Designing a minibinder against an AcrR family transcriptional regulator

The target is an AcrR family transcriptional regulator.

Target sequence: MKPDISVALTQRGPAEHERREQIINAAFDHFRHYGYAKTSVADLAKAIGVSSAYIYKFFESKQAIGEAVCSQRVGQIDQALREIANSDESATLRLRTIFKALMTKSLDLFFEDRKLHDIAAAAAAQRWTSAQNHRAEVYSIVQQVIVDGRESGEFERKTPLDEVCLAITSVMTPFSHPLMLEQKTPEQLEERVVAITSLVLRSLSN

Starting binder: DDEEDEKEIIKAYKRILKEALKWALILLEMFINNSDDDDDDEKGEQIEEALIDILEEIAELKKILKRQQEEAEEEEQ

Folding the sequences together gives this model.
Amino acid sequence: MKPDISVALTQRGPAEHERREQIINAAFDHFRHYGYAKTSVADLAKAIGVSSAYIYKFFESKQAIGEAVCSQRVGQIDQALREIANSDESATLRLRTIFKALMTKSLDLFFEDRKLHDIAAAAAAQRWTSAQNHRAEVYSIVQQVIVDGRESGEFERKTPLDEVCLAITSVMTPFSHPLMLEQKTPEQLEERVVAITSLVLRSLSN
Amino acid sequence: DDEEDEKEIIKAYKRILKEALKWALILLEMFINNSDDDDDDEKGEQIEEALIDILEEIAELKKILKRQQEEAEEEEQ
Repeated sequence: MKPDISVALTQRGPAEHERREQIINAAFDHFRHYGYAKTSVADLAKAIGVSSAYIYKFFESKQAIGEAVCSQRVGQIDQALREIANSDESATLRLRTIFKALMTKSLDLFFEDRKLHDIAAAAAAQRWTSAQNHRAEVYSIVQQVIVDGRESGEFERKTPLDEVCLAITSVMTPFSHPLMLEQKTPEQLEERVVAITSLVLRSLSN
Repeated sequence: DDEEDEKEIIKAYKRILKEALKWALILLEMFINNSDDDDDDEKGEQIEEALIDILEEIAELKKILKRQQEEAEEEEQ
């Protein structure tokens, strides 16, 4: 029997949001153990102890569930980067810290349990909303730090801002791409992020 | 002095472009290596889309570099 829709929407909005979040968290746990590609909605329903119809009340498809999982987890990375951008440190140190954090947090998310790799790769390749939002957030975060560094006198003002941000993000965002991260050891990635950050900071100097 | 600063910016952008090309080469190697009969077609598509994305960014970096070089040449004349 379907619930009393009009009353449920007004009185059960927080409860319905909470149930949606419970499904997302359970899906994350299932995906990290068994993989996204090999998991069906029916598998998730069984693991949670609900019907597939119950899950379909909240999500149209497996992709919608995967999108929500990616949005939640990648959004946590973006929030951490924004916190660095908002810190009291110099613009130079903020940018250096952001580059490092992007790489390390993406490694932690995608490779602590190998099976999360395939959902992140699918999101990037199929241009899921979560992947597009992440790219936009990184661009916005970089832009904020560049503007701050220009205001403080740390960074040059001659290059158009959009050109600076494009150049930096072009070499920065691969550090959050699972296909690229899997091609290098953590040590090789560390050496690379340090080298690229140094090039970027030199390009920004007066 | 402004001309020296512009030359250093152009050099920095050439180095940034080189780093983006290194990422593209990694993806190209992955694409070539994934072309065998046992590889997942889905992974090959994922690699190809990533390669297209970085190549589009490289094209934009080339436009930026070309503009900077043209502006530097105009100031010398």

All structures and effects described here are predictions from a model, and none has been checked by experiment.

1. The mutant E60R underperforms the starting design in silico. E60, in the binder's second helix, rests against target L166; with arginine there, the binder cannot be placed reliably. The charge reversal or the longer side chain may be responsible, but the contacts do not settle which. The starting design remains the incumbent.

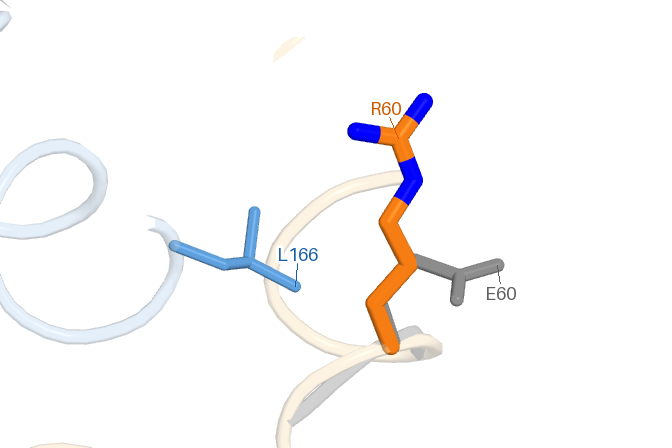
E60R near target L166, with the old side chain gray, the new one orange and target residues blue. These views use one predicted model apiece and draw its polar contacts as dashes; a bond that most other predictions lack is treated as absent in the text.

2. With D2E, E19A, W23Y and E57M together, the binder is predicted to bind worse. In the incumbent, D2, E19 and E57 form salt bridges with target K158, R192 and R135, respectively, while W23 lies against target P174, F175, M180 and R192. Alanine and methionine cannot form such bridges, a plausible cost, but the mutant's position is uncertain and no edit is isolated.

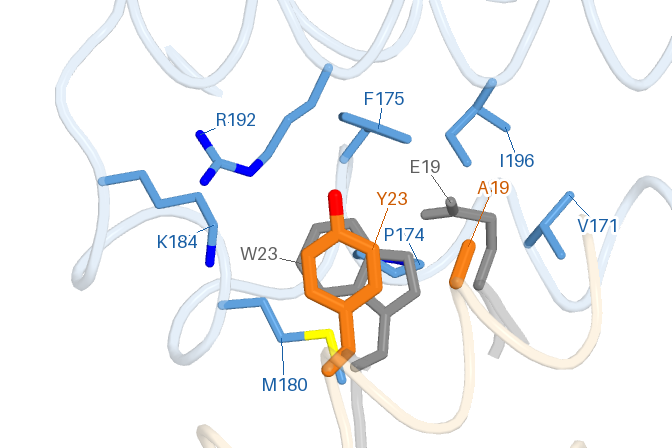
W23Y and E19A, with target residues including P174, F175, M180, R192 and I196.

3. The mutant carrying Y13F, E19M, E60S and R67Q also underperforms in silico, and its binding mode is unresolved. Binder Y13 meets target A167, a contact phenylalanine could in principle keep. The other edits remove charges, including those that pair binder E19 with target R192 and binder R67 with target E163, which may matter more.

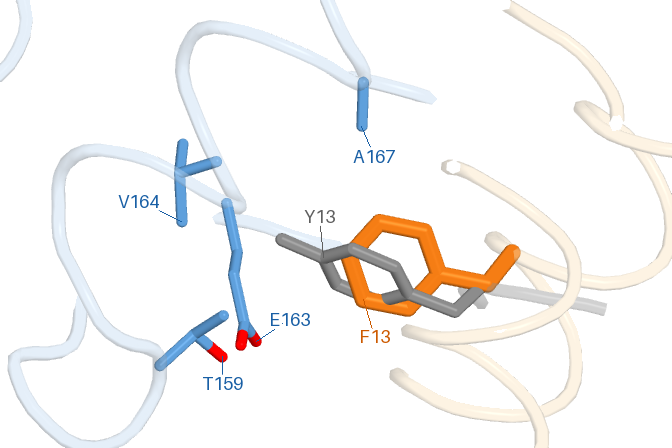
Y13F among target T159, E163, V164 and A167.

4. Combining R15Q, D53E, E60D and R67K gives worse predicted binding. Glutamine would relieve the closeness of binder R15 to the equally positive target R202, but may sacrifice its contact with target L199. The other edits keep their charge and alter their reach toward target R127, L166 and E163. No dependable pose emerges, so conserving charge is evidently no guarantee.

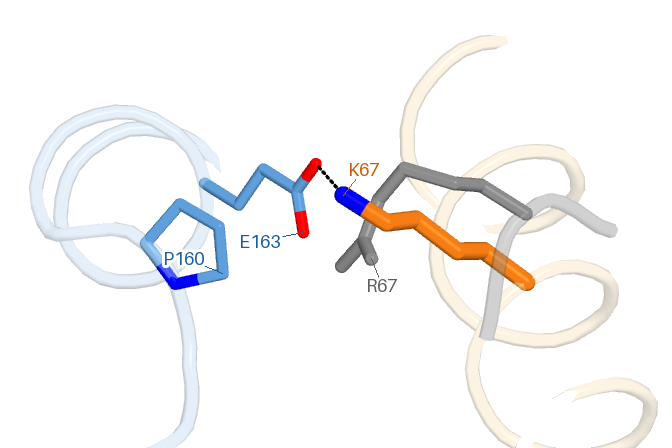
R67K beside target P160 and E163.

5. The mutant with D5H, A12N, W23Y and L25E, all in the first helix, outperforms the incumbent in silico. Where D5 only grazes target K158, H5 lies against both K158 and N206. Binder N12 keeps the contact with target S203, and E25, like the leucine before it, has no lasting partner on the target. Y23 retains target P174 and M180 and adds V171, giving up the tryptophan's packing against F175 and R192.

Elsewhere, binder I16, I26 and E49 gain packing against target L199, M180 and R127, respectively, while binder R67 leaves target P160. Credit cannot be divided, though W23Y, also present in mutant 2, is clearly tolerated in this company. All four edits are carried forward in the new incumbent.

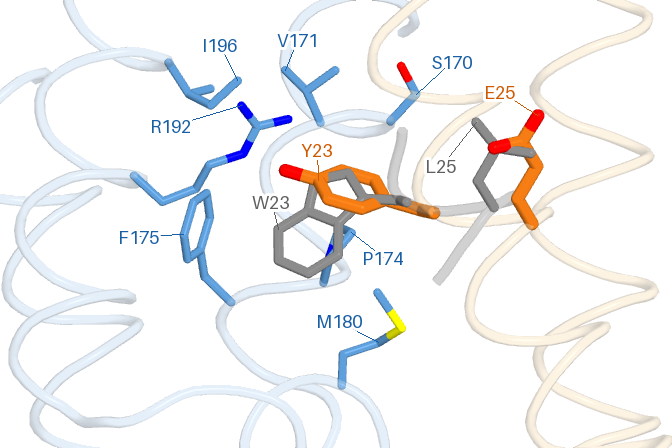
W23Y and L25E, with target residues including V171, P174, F175, M180 and R192.

6. Predicted binding is far worse with R15L, I26E, E49M and L61Q, and the model finds no convincing arrangement. Binder I26 and L61 normally cover target M180 and A167. Putting charged or polar groups against these nonpolar residues is a likely penalty, although the changes facing target L199 and R127 could contribute.

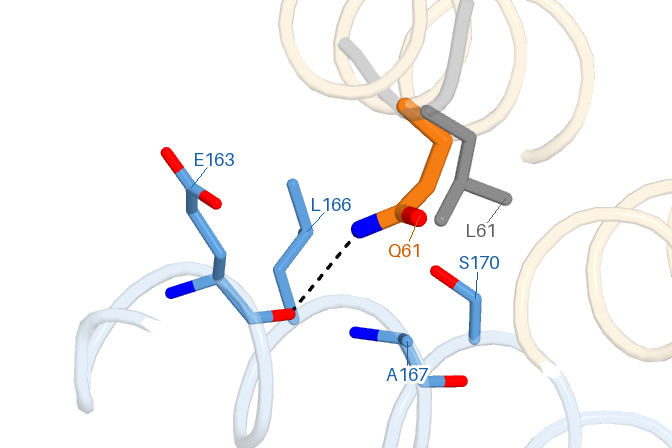
L61Q near target E163, L166, A167 and S170.

7. The edits L27I, Q46D, E57K and R67M yield a mutant that underperforms by a wide margin in silico. The original residues touch target M180, A121, S170 and E163, respectively. Methionine forfeits the salt bridge to E163, and aspartate offers a short, charged side chain to an alanine. Either could hurt, but the complex is too uncertain to tell.

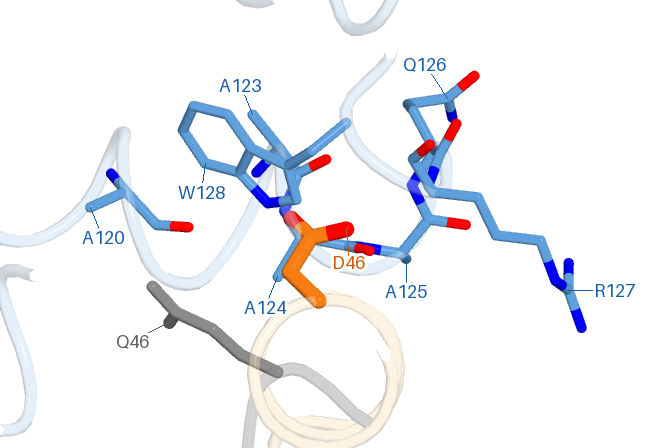
Q46D near target A124, A125 and R127, with the mutant overlaid on the incumbent's pose.

8. M30W alone is predicted to bind far worse. Binder M30, in the first helix, fits against target L179 and Q183, whereas the tryptophan mutant has no trustworthy pose. The site probably suits a slim, flexible side chain and lacks room for a rigid double ring.

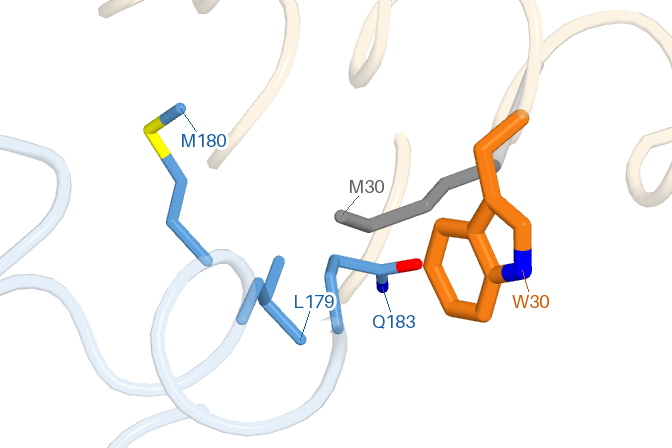
M30W beside target L179, M180 and Q183.

9. I54A strongly outperforms the incumbent in silico. Binder I54, in the second helix, only brushes target S170, and alanine makes no persistent contact at all. The gains appear farther along that helix: L61 now meets target L166, and R67 lies against target P160 and E163. Removing a branched side chain may let the helix settle more closely, and alanine also favors helical structure. This mutant becomes the incumbent, now carrying five edits.

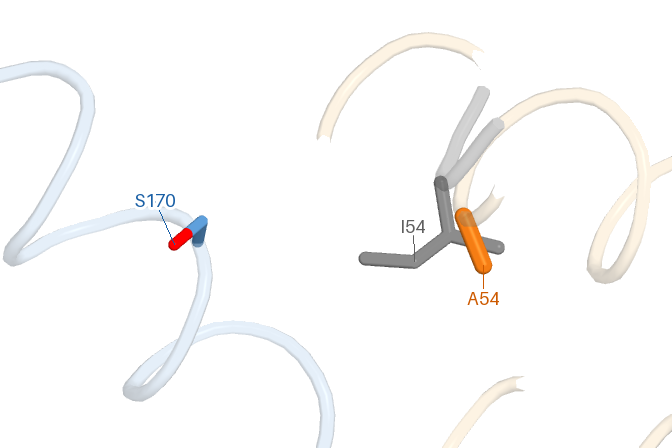
I54A next to target S170.

10. E49M leaves predicted binding about the same. The salt bridge from binder E49 to target R127 gives way to faint methionine contacts with target A125 and R127. That bridge seems dispensable, perhaps because binder D53 also pairs with R127. The incumbent keeps E49.

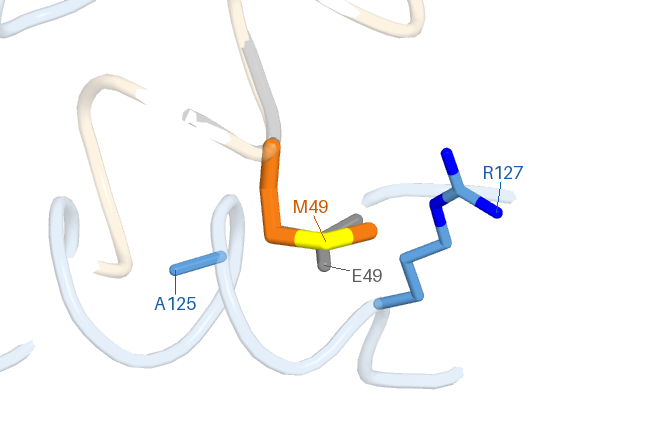
E49M near target A125 and R127.

11. K43I substantially underperforms in silico. Binder K43, in the second helix, forms a salt bridge with target E182, while isoleucine finds no stable partner. Binder L61 and R67 also lose their packing against target L166 and E163. Unlike the bridge at position 49, this one appears to help hold the whole helix in place.

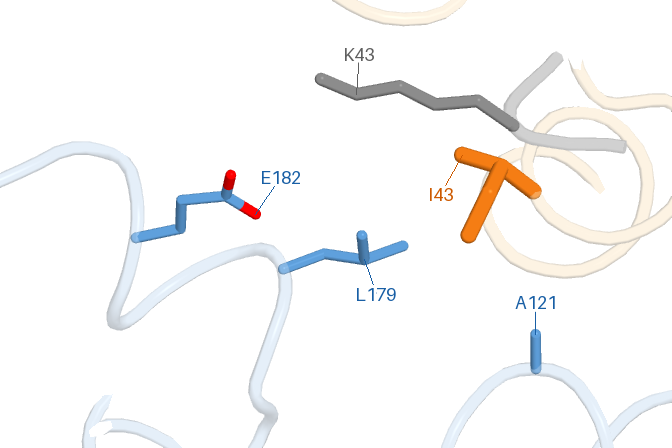
K43I with target A121, L179 and E182.

12. The mutant with H5E, N12A, Y23K and E57N is predicted to bind much worse, and its placement is unclear. In this incumbent, Y23 covers target P174 and M180 and hydrogen-bonds to target R192. Lysine would remove the ring and bring positive charge toward that arginine. This is a reasonable suspect, but the edits also affect contacts with target K158, N206, R202, S203 and S170.

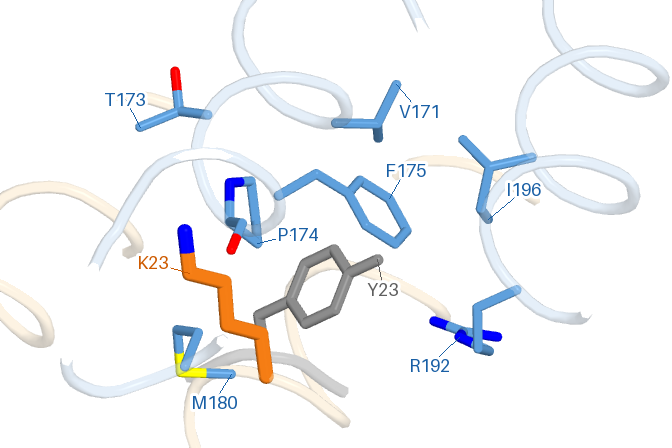
Y23K near target P174, M180 and R192, with the mutant superimposed on the incumbent's pose.

13. On its own, E57M underperforms the incumbent in silico. Methionine touches target S170 just as glutamate does. Binder E6 replaces D2 as the salt-bridge partner of target K158, and binder E42 and E49 pick up target A122 and A124. These contacts do not explain the decline, and the additional ones bring no net benefit.

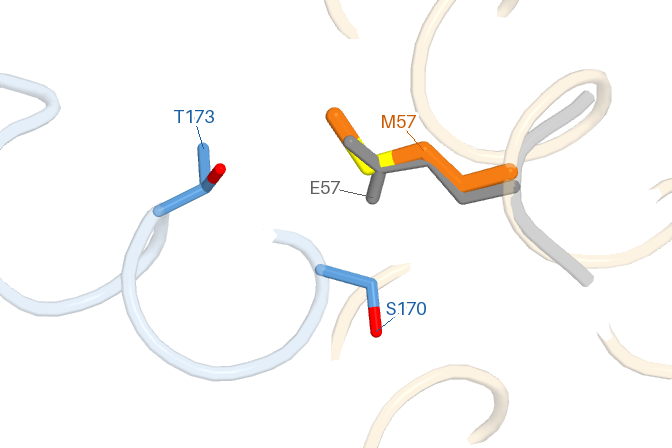
E57M beside target S170 and T173.

14. Much worse binding is predicted for I9V, L27R, D53N and E57K together. Binder I9 only skims target E156 and T159, so shortening it looks mild. The others place a charge against target M180, remove the D53 bridge to target R127 and reverse the charge beside target S170. With no reliable structure, their separate costs remain unknown.

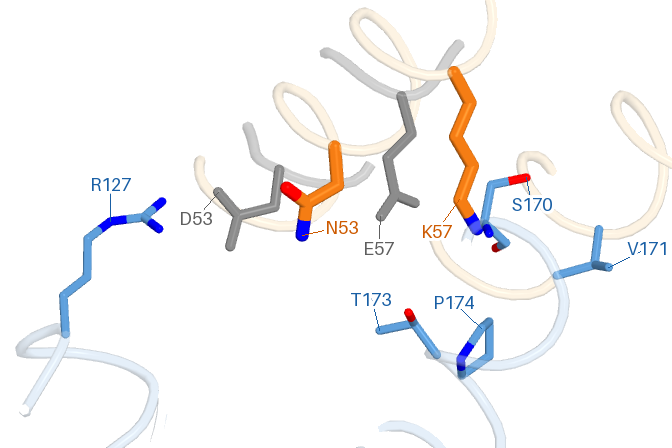
E57K and D53N near target R127, S170 and T173, with the mutant overlaid on the incumbent's pose.

15. N33E makes essentially no difference in silico. Neither asparagine nor glutamate at this first-helix position engages the target consistently, which probably explains why the added charge is tolerated. The edit is not kept.

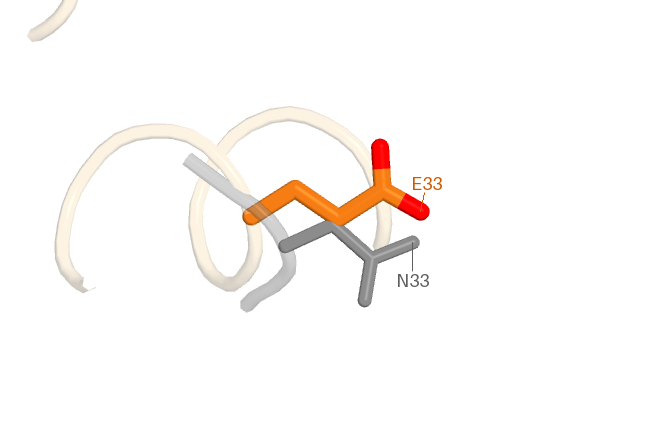
N33E, with no target residue near enough to be drawn.

16. The mutant with H5R, N12Y, Y23W and R67H falls far below the incumbent in predicted binding and has no well-defined pose. Arginine would put positive charge beside target K158, and tyrosine would add bulk at target R202 and S203. Restoring tryptophan removes the hydroxyl available to target R192, while histidine is poorly suited to bridging to target E163. Any of these could contribute.

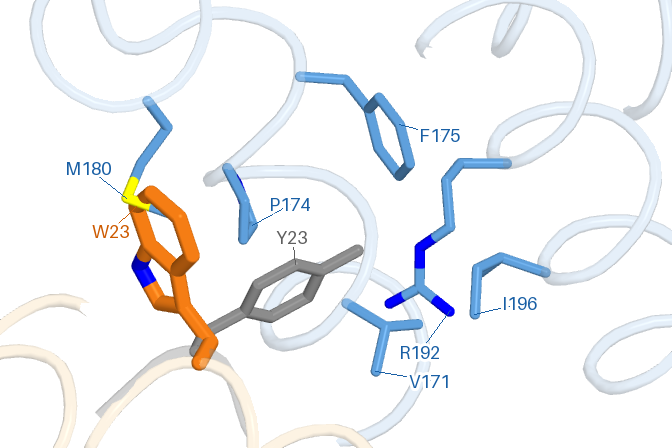
Y23W near target P174, F175, M180 and R192, with the mutant superimposed on the incumbent's pose.

The best design is mutant 9, which carries D5H, A12N, W23Y, L25E and I54A. It is predicted to bind far better than the starting design, and its interface is modelled with confidence.

Final binder: DDEEHEKEIIKNYKRILKEALKYAEILLEMFINNSDDDDDDEKGEQIEEALIDALEEIAELKKILKRQQEEAEEEEQ

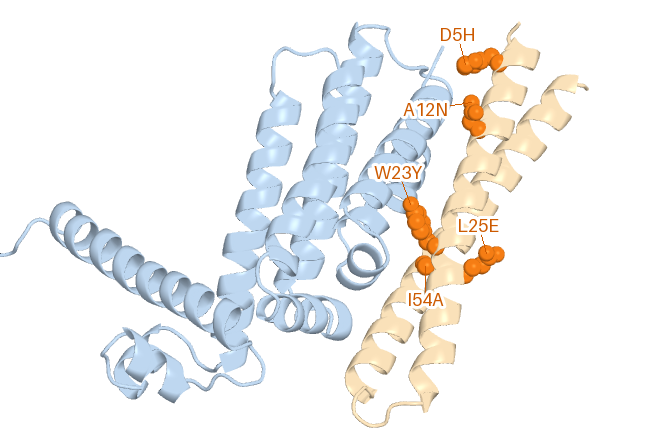
The final complex, with the target pale blue, the binder pale orange and the side chains that differ from the start as orange spheres.

On the binder's first helix, the predictions favor an aromatic residue at 23 and nonpolar residues at 26, 27 and 30, covering target P174, L179 and M180. Y13 and I16 meet target A167, and E19 pairs with target R192. H5, N12 and Y23 belong to the best design, but their support comes from a joint change.

On the second helix, the clearest preferences are a small residue at 54, lysine at 43 for target E182, and glutamate at 57 and 60. L61 supplies nonpolar contact with target L166 and A167, while D53 and R67 complement the charges of target R127 and E163.

The predictions argue against a bulky ring at 30, isoleucine at 43, methionine at 57 and arginine at 60. Charged residues facing target M180 also look unfavorable, though they appear only alongside other edits. Binder positions 33 and 49 each tolerate the substitution tested on its own.